# Mutational analysis of an antibody Fv against a DUF3224 protein

The target is a DUF3224 domain-containing protein, possibly a single domain of it. Its binding site spans strands and neighbouring loops that carry both aromatic and charged side chains.

Target sequence: MAAHRPAPAVRETERTTMPAQTTGRISYANWTEQPIGSDATSPRLARACVTNNFSGGIEADRTACEYTIVYTSDKTGTFTGLELLTGRLDGREGSFVLEERGAFDADGTVRCTFEVVPGSATGDLVGLSGSGSFRCEAGSPSFPYTFDYRMD

Starting Fv: VH: QVHLVQSGAEVKKPGASVKVSCKASGYIDYFDAIHWVRQAPGQRLEWMGWIVDFRDHERYSQKFQDRVTITRDTSASTAYMELSSLRSEDTAVYYCALFGFDDDNNLKAIWGQGTMVTVSS VL: DIVMTQSPDSLAVSLGERATINCKSSQNLTNEEDGLNELAWYQQKPGQPPKLLFYWADTRVSGVPDRFSGSGSGTDFTLTISSLQAEDVAVYYCHQHLTYPLTFGGGTKVEIK

Folding the sequences together gives this model.
Amino acid sequence: MAAHRPAPAVRETERTTMPAQTTGRISYANWTEQPIGSDATSPRLARACVTNNFSGGIEADRTACEYTIVYTSDKTGTFTGLELLTGRLDGREGSFVLEERGAFDADGTVRCTFEVVPGSATGDLVGLSGSGSFRCEAGSPSFPYTFDYRMD
Amino acid sequence: QVHLVQSGAEVKKPGASVKVSCKASGYIDYFDAIHWVRQAPGQRLEWMGWIVDFRDHERYSQKFQDRVTITRDTSASTAYMELSSLRSEDTAVYYCALFGFDDDNNLKAIWGQGTMVTVSS
Amino acid sequence: DIVMTQSPDSLAVSLGERATINCKSSQNLTNEEDGLNELAWYQQKPGQPPKLLFYWADTRVSGVPDRFSGSGSGTDFTLTISSLQAEDVAVYYCHQHLTYPLTFGGGTKVEIK
Repeated sequence: MAAHRPAPAVRETERTTMPAQTTGRISYANWTEQPIGSDATSPRLARACVTNNFSGGIEADRTACEYTIVYTSDKTGTFTGLELLTGRLDGREGSFVLEERGAFDADGTVRCTFEVVPGSATGDLVGLSGSGSFRCEAGSPSFPYTFDYRMD
Repeated sequence: QVHLVQSGAEVKKPGASVKVSCKASGYIDYFDAIHWVRQAPGQRLEWMGWIVDFRDHERYSQKFQDRVTITRDTSASTAYMELSSLRSEDTAVYYCALFGFDDDNNLKAIWGQGTMVTVSS
Repeated sequence: DIVMTQSPDSLAVSLGERATINCKSSQNLTNEEDGLNELAWYQQKPGQPPKLLFYWADTRVSGVPDRFSGSGSGTDFTLTISSLQAEDVAVYYCHQHLTYPLTFGGGTKVEIK
């Protein structure tokens, strides 16, 4: 193997060119939803607001998050959104915005990918770029995320 | 804090149905799940299913899916569990329980007081 | 279905002594996405609903006394009461929340010797 795993102190991710990866959990809170235009049948549009809590590598409480939702049936659809996080990323303090996109299926599973909005990071997070995903199963009070990032 | 209050005890004959209500006395988040769990006398807890306000999604234990219906009335903050074709082995205390996270990111695990259902000929 | 096996079925412990309750799952309860163990501990007193003590194996619910601790990973988990008090007399259940159907252990009855 061109690379092998040395002693713990020299196996730190800081010695690679690969993006850093972090993980954790999200919980939703305070979801509100309003129709955009007609709400009689599918397809239909809605706007939702939610506050989230991120724990683990990202530590951000009561985020500001808004989704625009397309319902393709009573229980299925797609969405896009923006989320402002203020807190810490692996110990670095600041804020950043995620652009999010995803879908929910008939069994209530939500799948989402997200990317850092270029130029949105502040504080010790200036220069942040990255992307991640989460999967939320209906009935789960919290759900895991992954986030791959780099600091320029 | 949310409190869950269940309907009163029921006595039923084999073959009948029972519908137990579970009323919340506070805010239930759109993604909080209300579970139904039963416990026969001296036995372990047994999960039956859940319902969540998000598009009325529901899930049932395979054991019960042919006989149980879990529903909710969002305007009344009330969930229901209906079990049909009752047998003597369905004699148990039936609990509703709410699971979700609060604003401080602590797990909420709130249980109703239980509803005794007795099935006897 | 994931089978949850508790031992012992009952346990008599003198006041102030240690009580140890074991739980074994038939499958690994570690969620591969985040490394958390999807195991909870409940306390149930006669005529009362269950009360959650721990989730993710070792995460204490607010208000649970410090004498309680949860530990373990994978398939083997332990609830320990370091100094048993009279109010700790109850049946204790482990519960897995990784895979449907959600399942509970058979319980461990803790009594004062």

All structures and binding outcomes here are computed, and none is measured. Binder residues are marked VH or VL and numbered sequentially along each chain; unmarked residues belong to the target. Each candidate is built on and compared with the current lead, initially the starting Fv.

## 1. CDR-H1 and CDR-L1

VH Tyr30Leu + VL Glu38Asp is predicted to be very harmful. In the lead, VH Tyr30 rests against Trp31, while VL Glu38 has no stable partner. The candidate cannot be placed reliably on the target, so the cause remains unresolved.

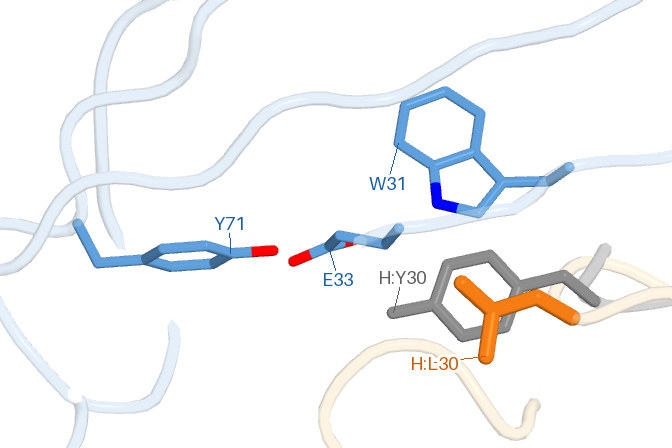
VH Tyr30Leu near Trp31 and Tyr71, with the old side chain gray, the new one orange and target residues blue. Dashes in these pictures mark polar contacts in a single prediction; a bond that most other predictions lack is treated as absent in the text.

## 2. CDR-H3 and CDR-L1

With VH Phe99Tyr + VL Glu33Lys, computed binding goes down. Either ring at VH 99 only grazes Pro141. The VL mutation loses contact with Pro144 and replaces a salt bridge to Arg135 with adjacent positive charges, making repulsion a plausible cause.

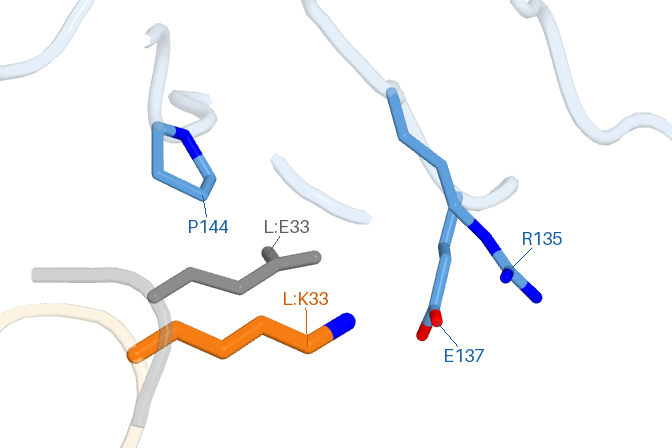
VL Glu33Lys with Arg135, Glu137 and Pro144.

## 3. CDR-H1

VH Tyr30Ile + VH Phe31Pro comes out ahead in the prediction and becomes the current lead. Both positions still touch Trp31, and VH 31 retains Tyr28. VH Phe54 shifts from Val110 onto these two aromatics, perhaps because the smaller side chains make room, although neither mutation can be credited alone.

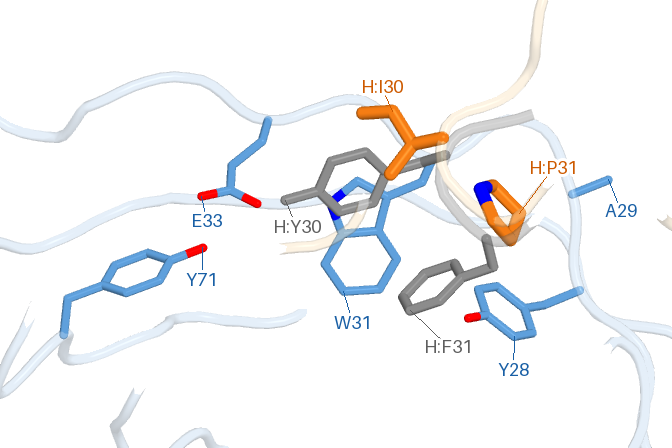
VH Tyr30Ile + VH Phe31Pro beside Tyr28 and Trp31.

## 4. CDR-H3

VH Phe101Leu sharply lowers computed binding. The original ring lies against Ser27, Pro141 and Ser142, whereas the candidate finds no dependable binding orientation. Leucine is also hydrophobic, which suggests that the ring's size or flatness matters.

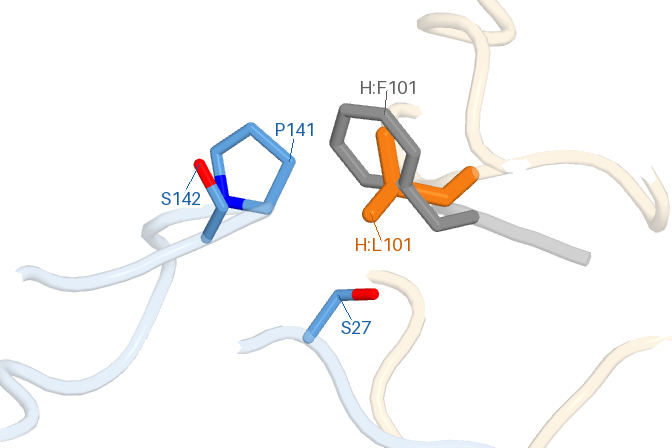
VH Phe101Leu with Ser27, Pro141 and Ser142.

## 5. CDR-H2

The modelled interface deteriorates markedly with VH Arg55Ile. Isoleucine keeps the Phe104 contact and adds Tyr71, but VH Asp29 releases Ala29 and Asn30, and VH Pro31 leaves Tyr28. Local gains appear to come at the expense of CDR-H1.

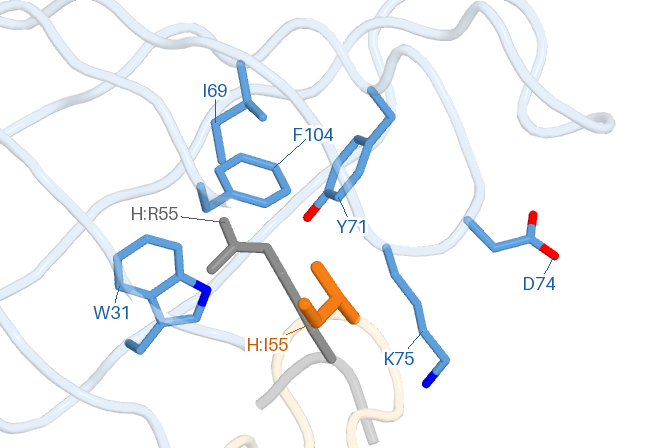
VH Arg55Ile near Tyr71 and Phe104.

## 6. CDR-H2

VH Phe54Gly + VH His57Asn + VH Glu58Thr falls far behind in the prediction. In the lead, VH Phe54 meets Tyr28 and Trp31, VH His57 meets Asp107, Gly108 and Ala138, and VH Glu58 has no lasting contact. Removing both rings may strip away packing, but no trustworthy complex emerges to confirm this.

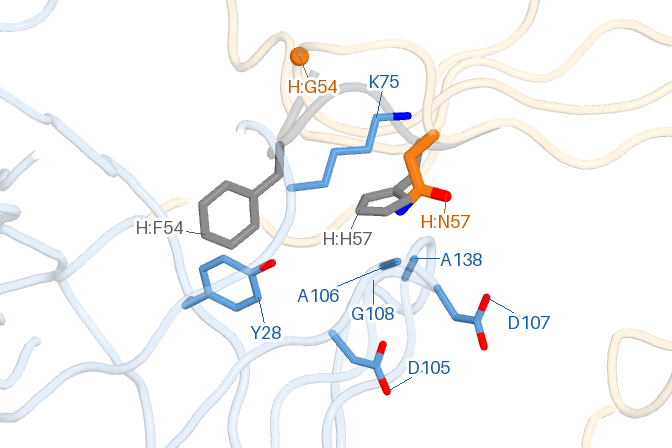
VH Phe54Gly + VH His57Asn, overlaid on the lead's pose, near Tyr28, Asp107 and Ala138.

## 7. CDR-L1

VL Leu36Ile is predicted to be helpful and is carried forward. Both isomers sit against Arg25, while VH Arg55 gains a hydrogen bond to Tyr71. Different branching may subtly reseat the Fv; the local contacts do not explain the gain.

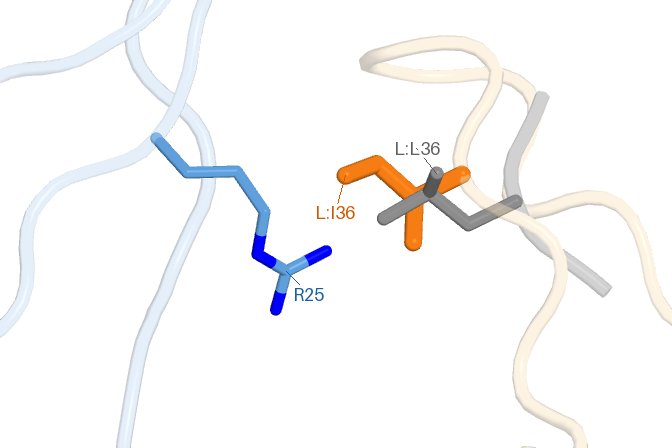
VL Leu36Ile beside Arg25.

## 8. CDR-H3 and CDR-L1

Computed binding drops steeply with VH Phe101Pro + VH Asp104Pro + VL Asp34Ala. These mutations remove, respectively, the ring against Pro141 and the acids paired with Arg62 and Arg25. Prolines may also distort the loop, but the complex is too uncertain to separate these effects.

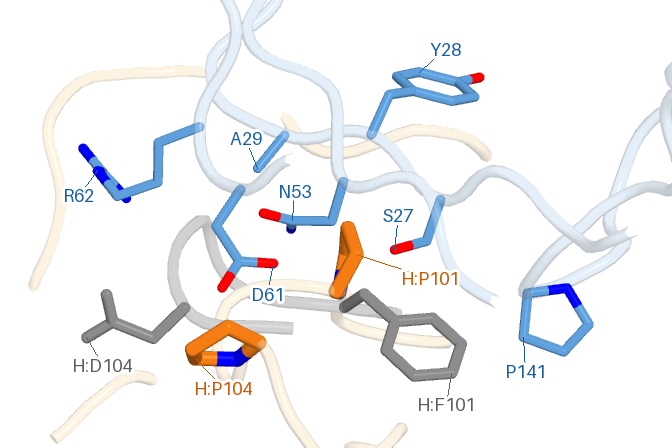
VH Phe101Pro + VH Asp104Pro near Ser27, Arg62 and Pro141.

## 9. CDR-H2

On its own, VH His57Asn is predicted to be strongly harmful. Asparagine keeps Ala138 and hydrogen-bonds to the Ala106 backbone, but gives up Asp107 and Gly108, while VH Pro31 loses Trp31. The new bond seemingly cannot replace the imidazole's packing against this loop.

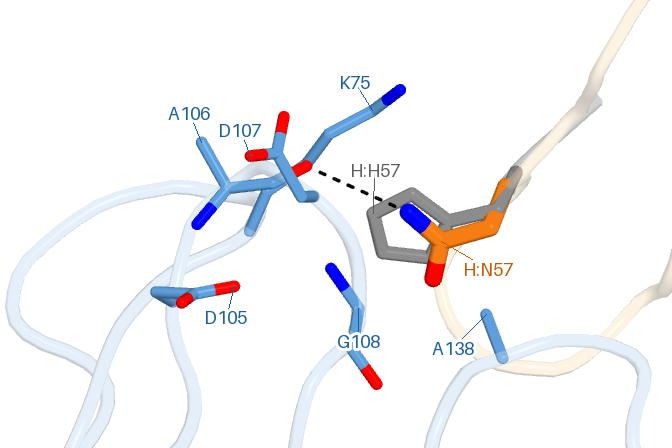
VH His57Asn with Ala106, Asp107, Gly108 and Ala138.

## 10. CDR-H1

VH Asp29Gln makes the modelled interface much worse. Aspartate hydrogen-bonds to the backbone of Asn30 and Trp31; the longer, neutral glutamine bonds to that of Ala29 and Asn30. This shift may spread across the site, since VL Glu38 also loses a salt bridge to Arg25.

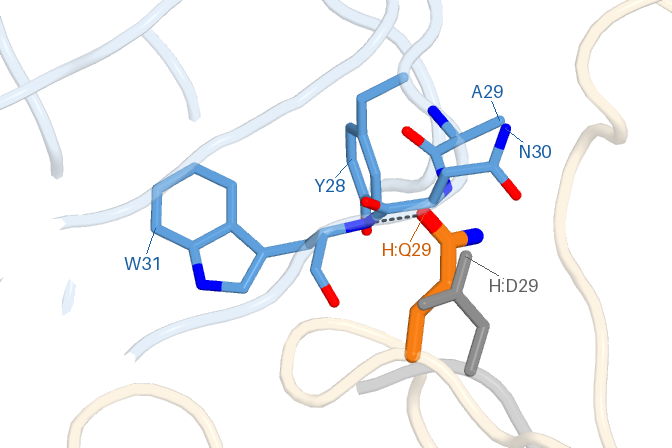
VH Asp29Gln alongside Ala29, Asn30 and Trp31.

## 11. CDR-H1, CDR-H2 and CDR-H3

VH Asp29Ala + VH Phe54Ile + VH Asp104Gly comes out behind in the prediction. Alanine forfeits the backbone hydrogen bonds, isoleucine keeps Trp31 but not Tyr28, and glycine cannot form the Arg62 salt bridge. Any of these losses could contribute.

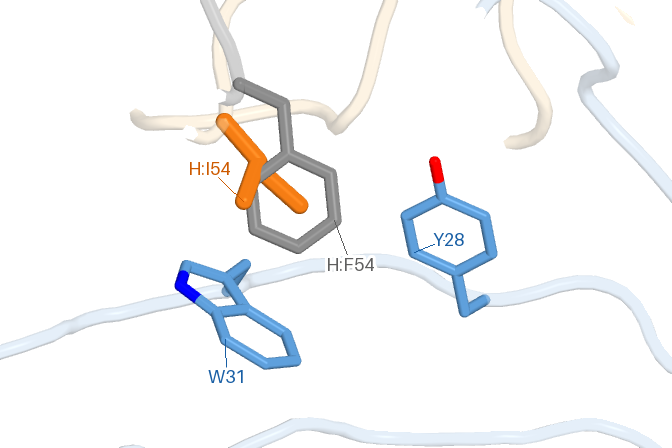
VH Phe54Ile with Tyr28 and Trp31.

## 12. CDR-H3 and CDR-L1

With VH Asp103Glu + VL Thr30Ala + VL Glu33Ile, the modelled interface improves, giving a new lead. VH Glu103 preserves hydrogen bonds to Asn30 and Asn53 and the Arg62 salt bridge. It now lies against Arg62 instead of Thr51, plausibly through its extra reach. VL Ile33 keeps Pro144 while surrendering the Arg135 salt bridge, and VL 30 makes no persistent contact in either form. Their individual contributions are unknown.

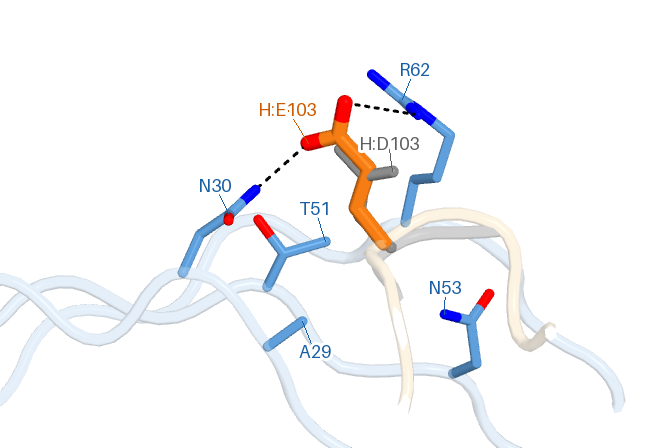
VH Asp103Glu among Asn30, Thr51, Asn53 and Arg62.

## 13. CDR-H3 and CDR-L1

VH Asp102Tyr + VL Glu38Gln causes a large fall in computed binding. VH 102 only brushes Ala29 and Asn53, before and after. Neutralizing VL 38 removes its salt bridge to Arg25, and VH Asp104 loses its bridge to Arg62, so weaker charge pairing is a likely explanation.

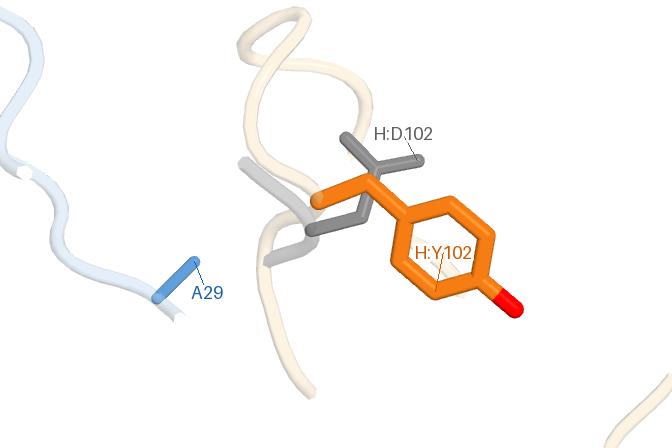
VH Asp102Tyr near Ala29.

## 14. CDR-L1

VL Asp34Ala alone trails the current lead by a wide margin in the prediction. Aspartate touches Gly24 and Pro144 and forms a salt bridge with Arg25; alanine merely rests against Arg25. The carboxylate therefore appears important.

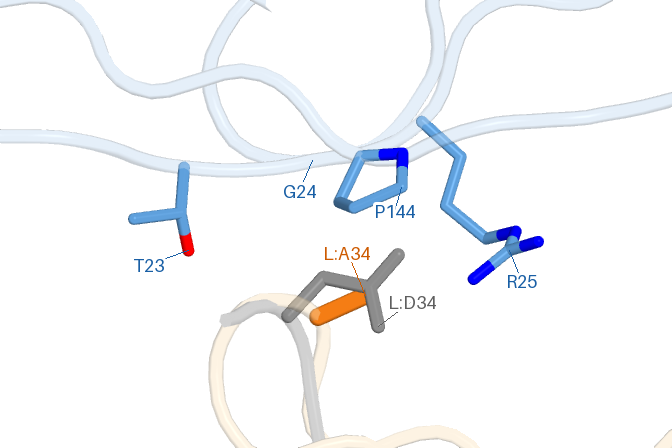
VL Asp34Ala with Gly24, Arg25 and Pro144.

## 15. CDR-H2 and CDR-L1

VH Phe54Asp + VL Ile36Val is predicted to be harmful. Valine still reaches Arg25, but both VH 54 and VH Pro31 lose Trp31. A charged group probably suits this aromatic patch poorly, though the valine may contribute too.

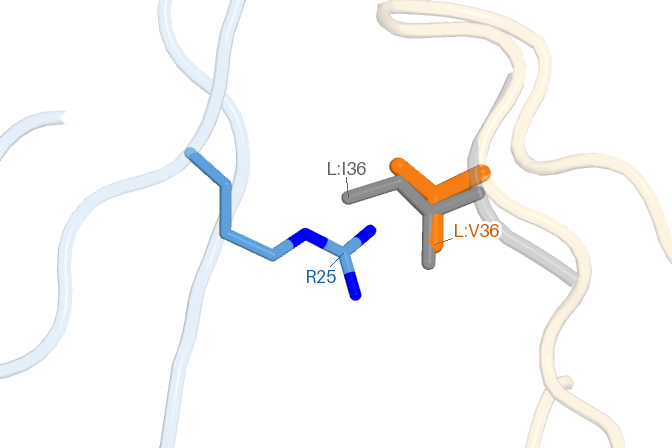
VL Ile36Val beside Arg25.

## The resulting design and the target's preferences

Candidate 12 is the best overall, with predicted binding far above that of the starting Fv. It carries VH Tyr30Ile + VH Phe31Pro + VH Asp103Glu + VL Thr30Ala + VL Glu33Ile + VL Leu36Ile.

Final Fv: VH: QVHLVQSGAEVKKPGASVKVSCKASGYIDIPDAIHWVRQAPGQRLEWMGWIVDFRDHERYSQKFQDRVTITRDTSASTAYMELSSLRSEDTAVYYCALFGFDEDNNLKAIWGQGTMVTVSS VL: DIVMTQSPDSLAVSLGERATINCKSSQNLANEIDGINELAWYQQKPGQPPKLLFYWADTRVSGVPDRFSGSGSGTDFTLTISSLQAEDVAVYYCHQHLTYPLTFGGGTKVEIK

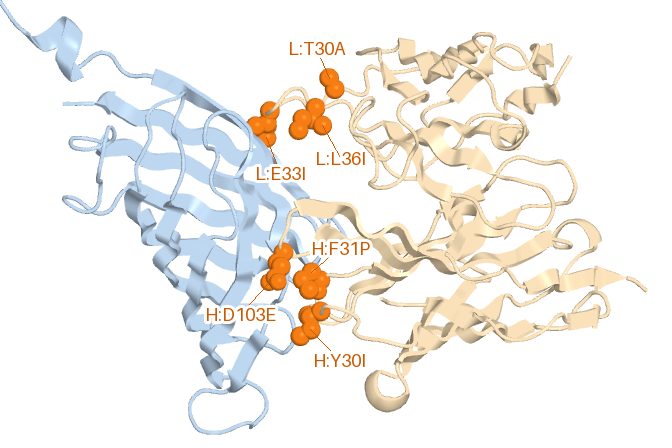
The final complex, with the target pale blue, the binder pale orange and mutated side chains as orange spheres.

The predictions favor acidic side chains facing two target arginines: VL Asp34 and VL Glu38 at Arg25, and VH Glu103 and VH Asp104 at Arg62. They also favor nonpolar cover of the Tyr28 and Trp31 patch by VH Ile30, VH Pro31 and VH Phe54, although this evidence comes from combined mutations.

Single mutations give the clearest support for VH Phe101 against Pro141, VH His57 against Asp107 and Gly108, VH Arg55 beside Tyr71 and Phe104, VH Asp29 at the target backbone, and VL Asp34 and VL Ile36 at Arg25. VL 33 can accommodate a hydrophobic residue, whereas a positive charge there appears unfavorable. The models argue against neutralizing the arginine-facing acids or replacing the rings at VH 54, 57 and 101, even with side chains of similar polarity.